Client: Which surface of the target does this binder cover? The target is a DUF3368 domain-containing protein from Bacteroidota, and the design is an 87-residue minibinder.

Target sequence: MRLKDKIVITDASCFITLDKIEGLNLLHSLYKQVITTPEIAAKFGKRLPAWVDVKSVLNRDLLYDYAETIDIGEASAMALATEISADLLIIDDAKARRFAKKLELNIIGTIGIILSAKLNGIIPAVKPYIIKIQQTNFRISDLLTSQILKEAGE

Starting binder: SVFLKILIAAAKETIEERGEEARDEILDYFEFYYNMVSKFLKAAAKGSEAAKKNLYIMANIIYKYLKRNLGEEKGLKYKAKMEKAAQ

The predicted pose of the binder on its target:
Amino acid sequence: MRLKDKIVITDASCFITLDKIEGLNLLHSLYKQVITTPEIAAKFGKRLPAWVDVKSVLNRDLLYDYAETIDIGEASAMALATEISADLLIIDDAKARRFAKKLELNIIGTIGIILSAKLNGIIPAVKPYIIKIQQTNFRISDLLTSQILKEAGE
Amino acid sequence: SVFLKILIAAAKETIEERGEEARDEILDYFEFYYNMVSKFLKAAAKGSEAAKKNLYIMANIIYKYLKRNLGEEKGLKYKAKMEKAAQ
């Protein structure tokens, strides 16, 4: 399945990080449909681009059960992903990623979005974006940085 | 509950298949669902149709895990048992 055919649900950390580095449009370029929830939109705290679909979780009982373990924004993303059979969930927090894996959800991190943009020809290199991200409060390990540069051929 | 007994049996069979090295991961997985299913069983017993729907959703997700670990035939057998127990 090509990335332009994928429906993705995006968490707050991805919106925040990409916004800080002026990279929000990478999501628009990569995916057919970018979806989030009202809970994540509130956590982001700024107006989302018009191309982001905001969808409410209908299965509120499932949402609140998930929220006993992870924050409400993350819980809303996972409940929505379960409900609509989304192709991909963008999530960065380690605890939230482990939770999503127990739900058999397909996940990717914000740094994986940067790599995907390079591999699909949307950006010419990952390194300038990694440098910009390192100037935010988003933390990237040296190991992950090395792995992403290697996979990008840089 | 019959559903919860099925989860215990599935955990035991998965440990037998994967070996003792995987025991902690498998128990963590099934404890997660044991707790969640317990809550939905209580709500379903009080008449919640939403809780019944969520039990079927949980059965489908657990089936994916069991298919990956035990194969499709055994996964489908467990799915059928869980769905019957959710009625």

Consultant: It covers a mostly helical surface, where the target's L62, Y66, F99 and L103 offer nonpolar packing alongside the polar N59 and the charged D65, E68, K102 and E104. The binder meets it with helices 2 and 3. All structures and outcomes here come from computational prediction, and none is measured in a lab.

Client: What does I61V do to the starting binder?

Consultant: Predicted binding is much weaker. I61, on binder helix 3, rests against the target's L103 and E104, and with valine there is no reliable bound arrangement. Valine is one carbon smaller, so it may fall short of L103.

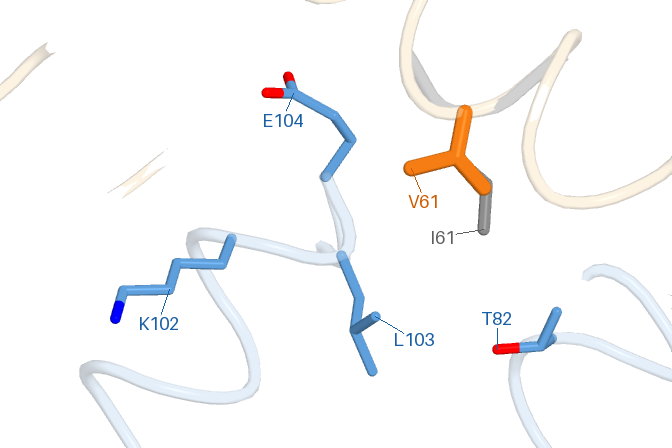
I61V is overlaid on the earlier pose near target T82, K102, L103 and E104, with the old side chain gray, the new one orange and target residues blue. Each close-up shows one of several predicted models, with close polar atoms joined by dashes; the description keeps to bonds found in a majority of the models.

Client: How about D28E together with I57H?

Consultant: The modelled interaction gets far weaker. The binder's D28, on helix 2, forms a salt bridge with target K102, while I57, on helix 3, only grazes target N59 and T82. The mutant cannot be placed with confidence, and the effect of the longer acid can't be separated from that of the more polar histidine.

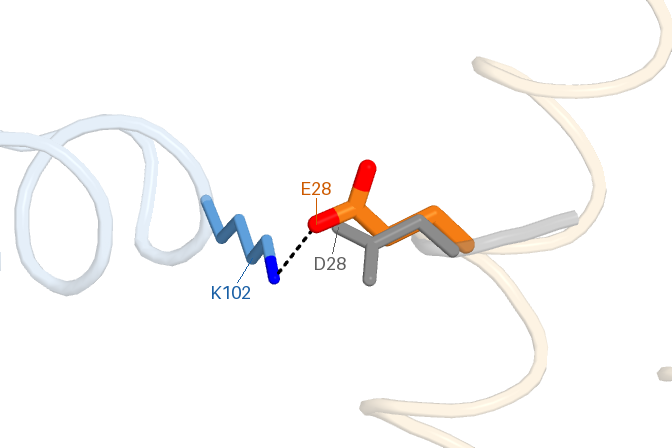
D28E is shown with target K102.

Client: And K39Y?

Consultant: Predicted binding is greatly reduced. K39, on binder helix 2, pairs with the target's acidic D65 and E68. Tyrosine has no positive charge to offer them, which probably explains why no dependable pose emerges.

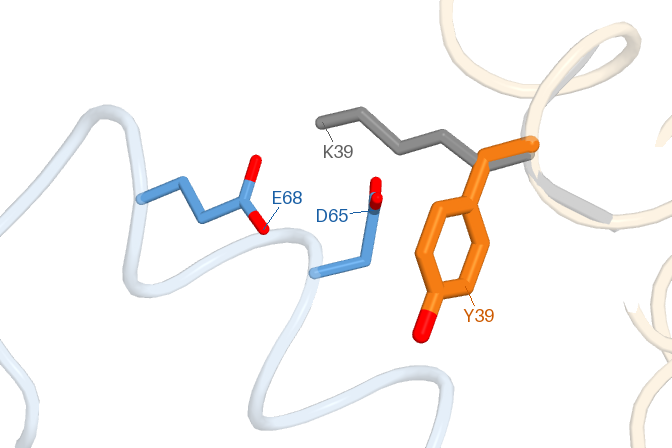
K39Y is laid onto the earlier pose beside target D65 and E68.

Client: What happens with Y33R?

Consultant: It makes predicted binding much weaker. Y33, on binder helix 2, hydrogen bonds to the backbone of target K102, whereas the mutant's placement is uncertain. Arginine can donate hydrogen bonds too, but its flexibility and its positive charge next to a lysine may suit the site poorly.

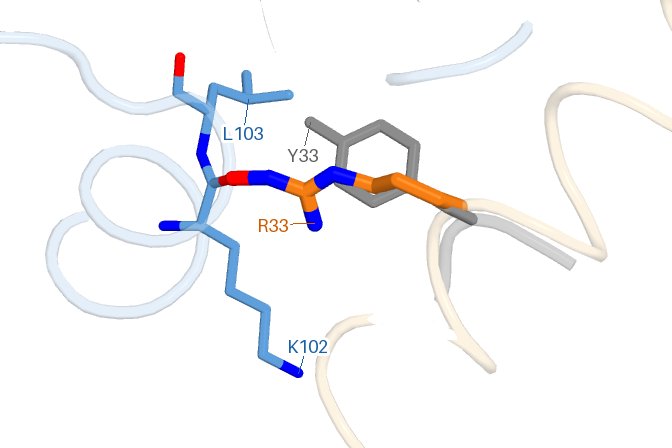
Y33R appears with target K102 and L103.

Client: What about N54H?

Consultant: The modelled interaction is far weaker. The binder's N54, on helix 3, hydrogen bonds to N59 in a target loop. With histidine there is no trustworthy pose to inspect, though the ring plausibly fails to match the geometry of the small amide.

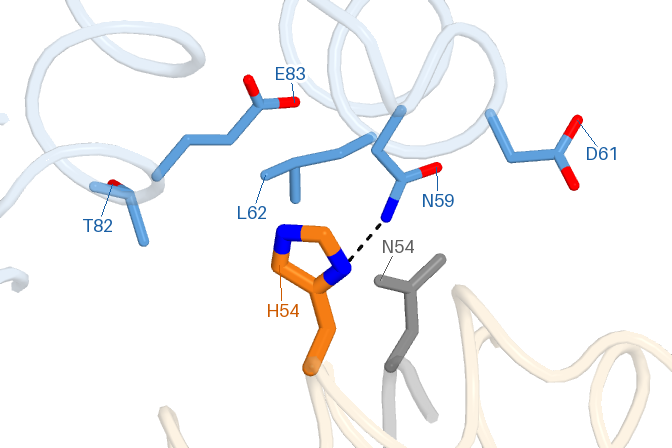
N54H is shown among target N59, D61, L62, T82 and E83.

Client: How does F32Y fare?

Consultant: Predicted binding is sharply reduced. F32, on binder helix 2, nestles against the target's F99, K102 and L103, and the mutant has no convincing bound position. The added hydroxyl may be hard to accommodate in this largely nonpolar spot.

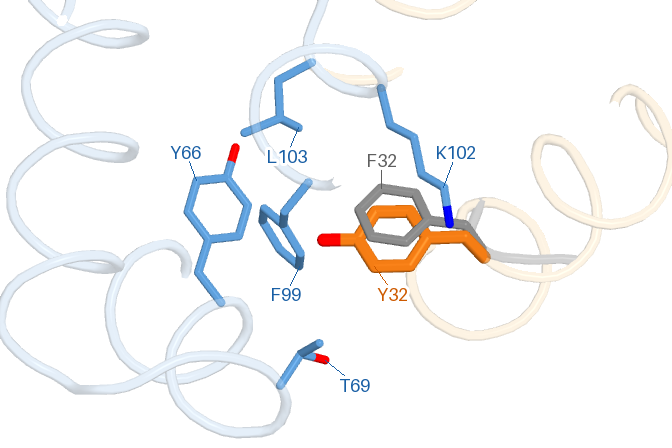
F32Y is overlaid on the earlier pose with target Y66, T69, F99, K102 and L103.

Client: And D28G combined with N54F?

Consultant: Predicted binding is much weaker, and the docking becomes uncertain. Glycine cannot make the salt bridge to target K102, nor phenylalanine the side-chain hydrogen bond to target N59. Glycine also tends to loosen helices, but either substitution could be responsible.

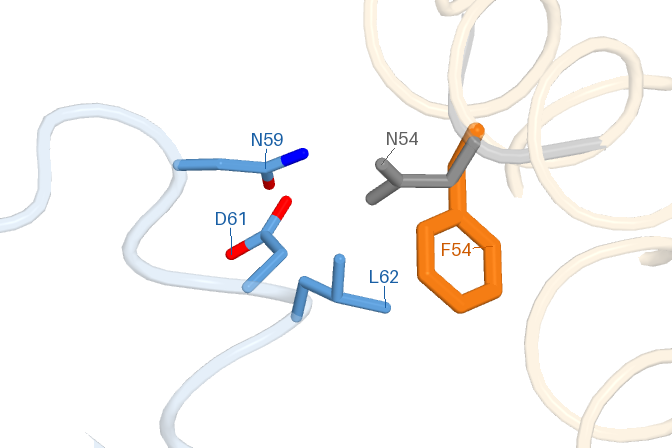
N54F is laid onto the earlier pose near target N59, D61 and L62.

Client: What does A9K do?

Consultant: Predicted binding is essentially unchanged. Position 9 lies on binder helix 1, where neither alanine nor lysine keeps a contact with the target. The starting binder remains the best design so far.

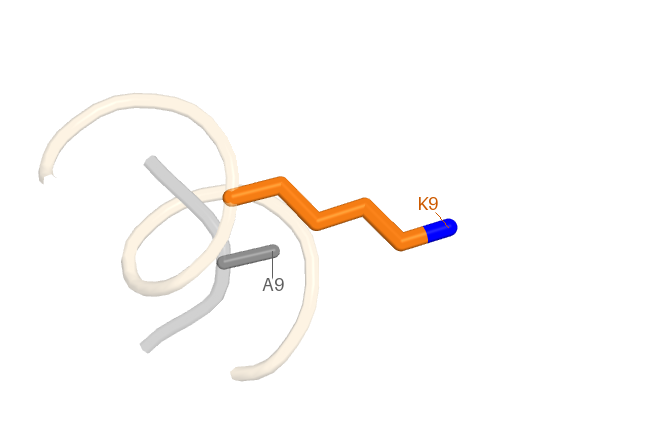
A9K is shown, with no target residue near enough to draw.

Client: What about Y65K?

Consultant: The modelled interaction gets much stronger. Tyrosine at this position on binder helix 3 only brushes target E104, while lysine lies against it and forms a salt bridge. The binder's I57 also gains packing against target L62. A flexible, positive side chain seems a better match for the acidic loop residue. This mutant becomes the best design so far, so K65 is carried forward.

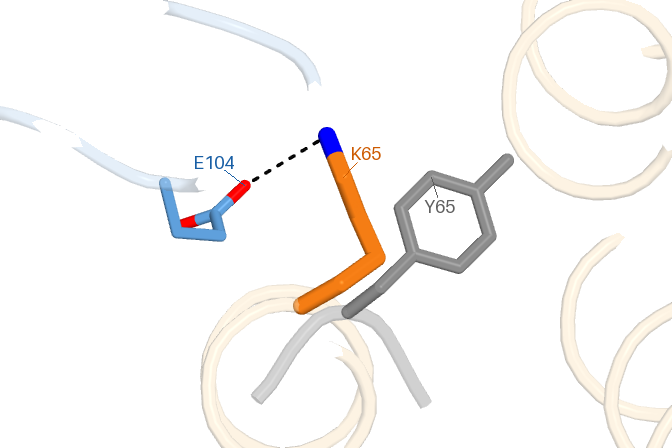
Y65K is shown with target E104.

Client: On that background, what does N35K do?

Consultant: It leaves predicted binding about the same. Although position 35 is on binder helix 2, neither asparagine nor lysine engages the target steadily there. Extra positive charge seems to do little without a partner, and the substitution is not kept.

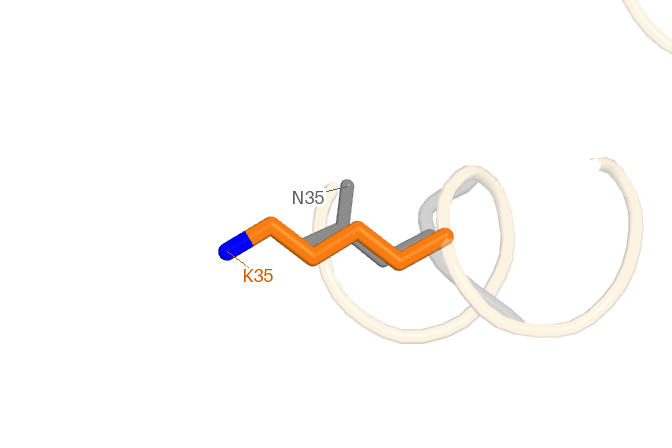
N35K appears with no target residue close enough to include.

Client: And K64V?

Consultant: Predicted binding is greatly reduced. Both lysine and valine, on binder helix 3, touch target E104, but the binder's I57 loses its packing against target L62. Valine removes a positive charge near an acid and is less comfortable in a helix, and either effect could contribute.

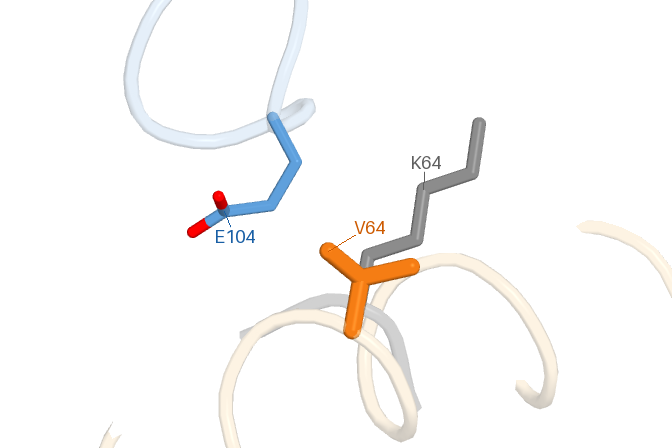
K64V is shown beside target E104.

Client: How does N54L compare?

Consultant: The modelled interaction gets far weaker. Leucine sits against the target's N59, D61 and L62, but the hydrogen bond to N59 is gone, as is the contact between binder I57 and target L62. Taken with N54H, this suggests the site needs the size and bonding pattern of asparagine.

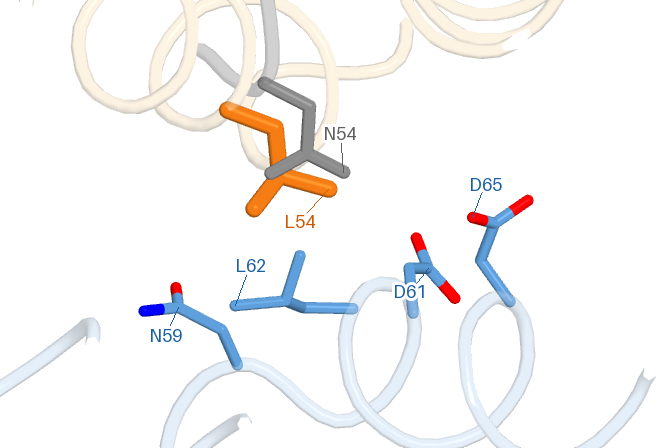
N54L appears among target N59, D61, L62 and D65.

Client: What happens with I61F?

Consultant: Predicted binding is much weaker. Phenylalanine keeps isoleucine's contact with target L103 and reaches target T82, while binder N54 gains packing on target L62, so the contacts don't explain the loss. Since the smaller valine also fares badly, the position may require a close fit of shape.

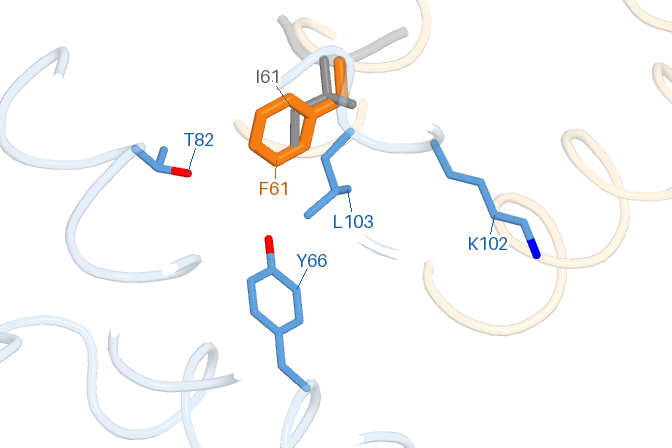
I61F is shown with target Y66, T82, K102 and L103.

Client: And A50R?

Consultant: There is no real change in predicted binding. Alanine, on binder helix 3, hardly reaches target D61, whereas arginine packs against it and adds a salt bridge. The cost of ordering and desolvating a long side chain may cancel that gain. The best design so far keeps A50.

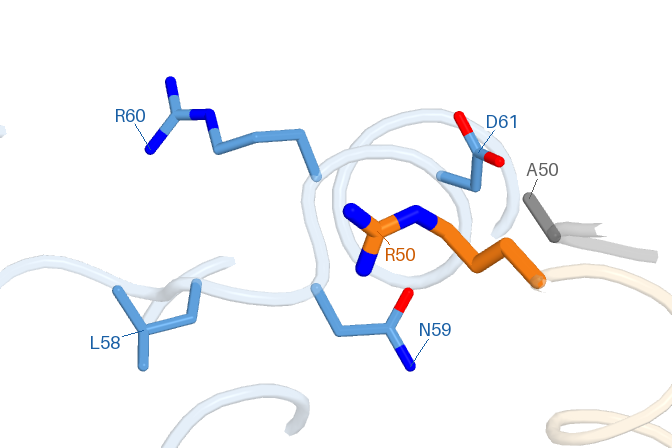
A50R is shown near target L58, N59, R60 and D61.

Client: What does F40L do?

Consultant: Predicted binding is improved. F40, on binder helix 2, leans on the target's L62 and D65, while leucine only skims D65. Meanwhile binder N54 gains packing against target L62. The smaller side chain may let its neighbours settle closer, though the contacts alone don't establish that. L40 joins K65 in the best design so far.

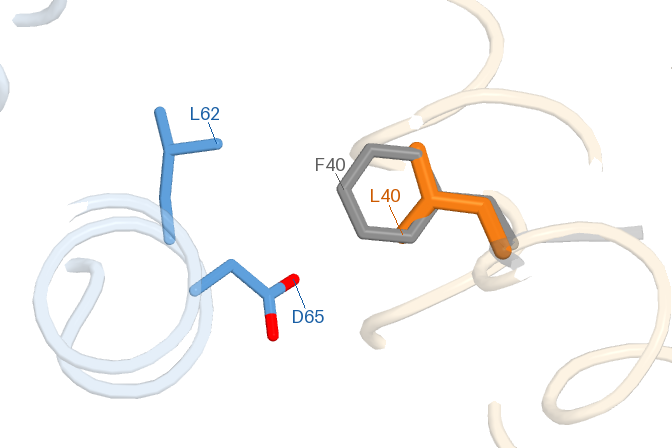
F40L appears with target L62 and D65.

Client: With L40 in place, what about K65Y?

Consultant: The modelled interaction gets much weaker. Restoring tyrosine trades lysine's packing and salt bridge with target E104 for a glancing touch. Binder I61 picks up a contact with E104, apparently too little to compensate. This supports the value of the charge pair, and K65 stays.

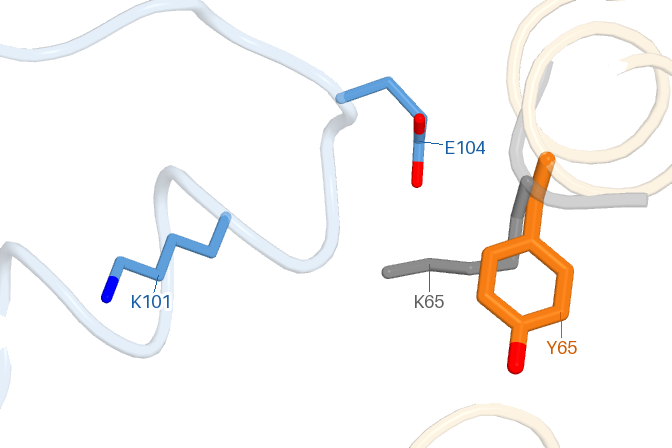
K65Y is shown with target K101 and E104.

Client: How about K65T together with R68K?

Consultant: Predicted binding is far weaker. The binder's K65 and R68, both on helix 3, form salt bridges with target E104. Neither replacement holds a steady target contact, and the binder adopts a different pose. Losing the hold on E104 is a likely cause, but the share due to each substitution is unknown.

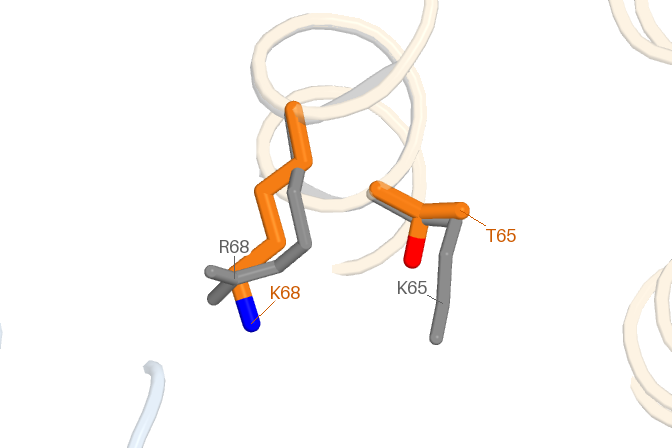
K65T and R68K are shown with the old binder laid onto the new pose and no target residue near enough to draw.

Client: And I8K with A43R?

Consultant: The modelled interaction gets stronger. Position 8, on binder helix 1, has no lasting target contact before or after. On helix 2, A43 has none either, but R43 forms a salt bridge with target D65, while binder K39 gives up D65 and keeps target E68. Giving each acid its own partner may help, although neither substitution is assessed alone. Both are carried forward.

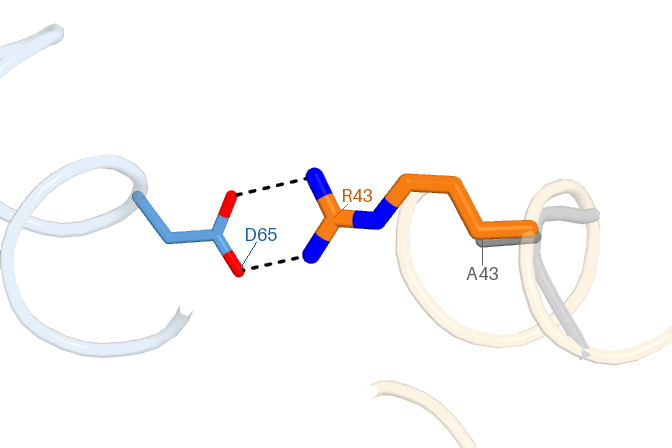
A43R is shown with target D65.

Client: Which design is best overall?

Consultant: The one carrying I8K, F40L, A43R and Y65K. Its predicted binding is much stronger than that of the starting binder, and its interface is modelled with confidence.

Final binder: SVFLKILKAAAKETIEERGEEARDEILDYFEFYYNMVSKLLKRAAKGSEAAKKNLYIMANIIYKKLKRNLGEEKGLKYKAKMEKAAQ

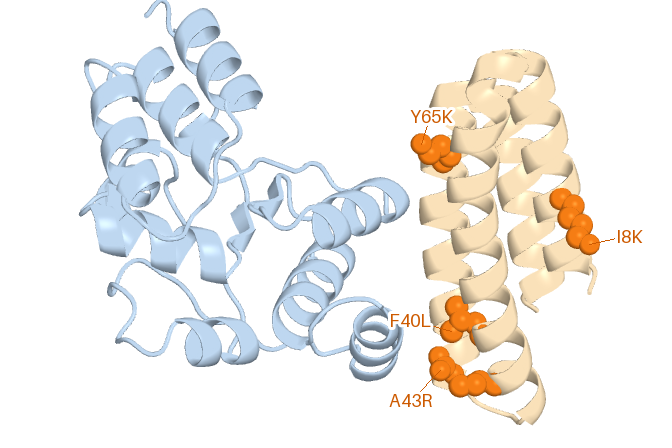
The whole final complex is shown with the target pale blue, the binder pale orange and the side chains that differ from the start as orange spheres.

Client: So what does this target want from a binder?

Consultant: The predictions favor a closely fitted nonpolar centre with matched charges around it. The binder's F32 covers target F99, K102 and L103, its I61 meets target L103, and its M36 lies against target D65 and Y66. At binder position 40, leucine is preferred to phenylalanine.

For the target's acids, they favor long, positive side chains: binder K64, K65 and R68 around target E104, binder K39 at target E68, and possibly binder R43 at target D65. Target K102 takes a salt bridge from binder D28, packing from Y29 and a hydrogen bond to its backbone from Y33. Target N59 is best served by the small amide of binder N54.

The predictions argue against resizing the binder's I61, adding a hydroxyl to F32, swapping Y33 for arginine, replacing N54 with a ring or a nonpolar group, or putting uncharged residues at 39, 64 or 65. They show no benefit from lysine alone at binder position 9 or 35, and even a new salt bridge, as from position 50, need not strengthen the modelled interaction.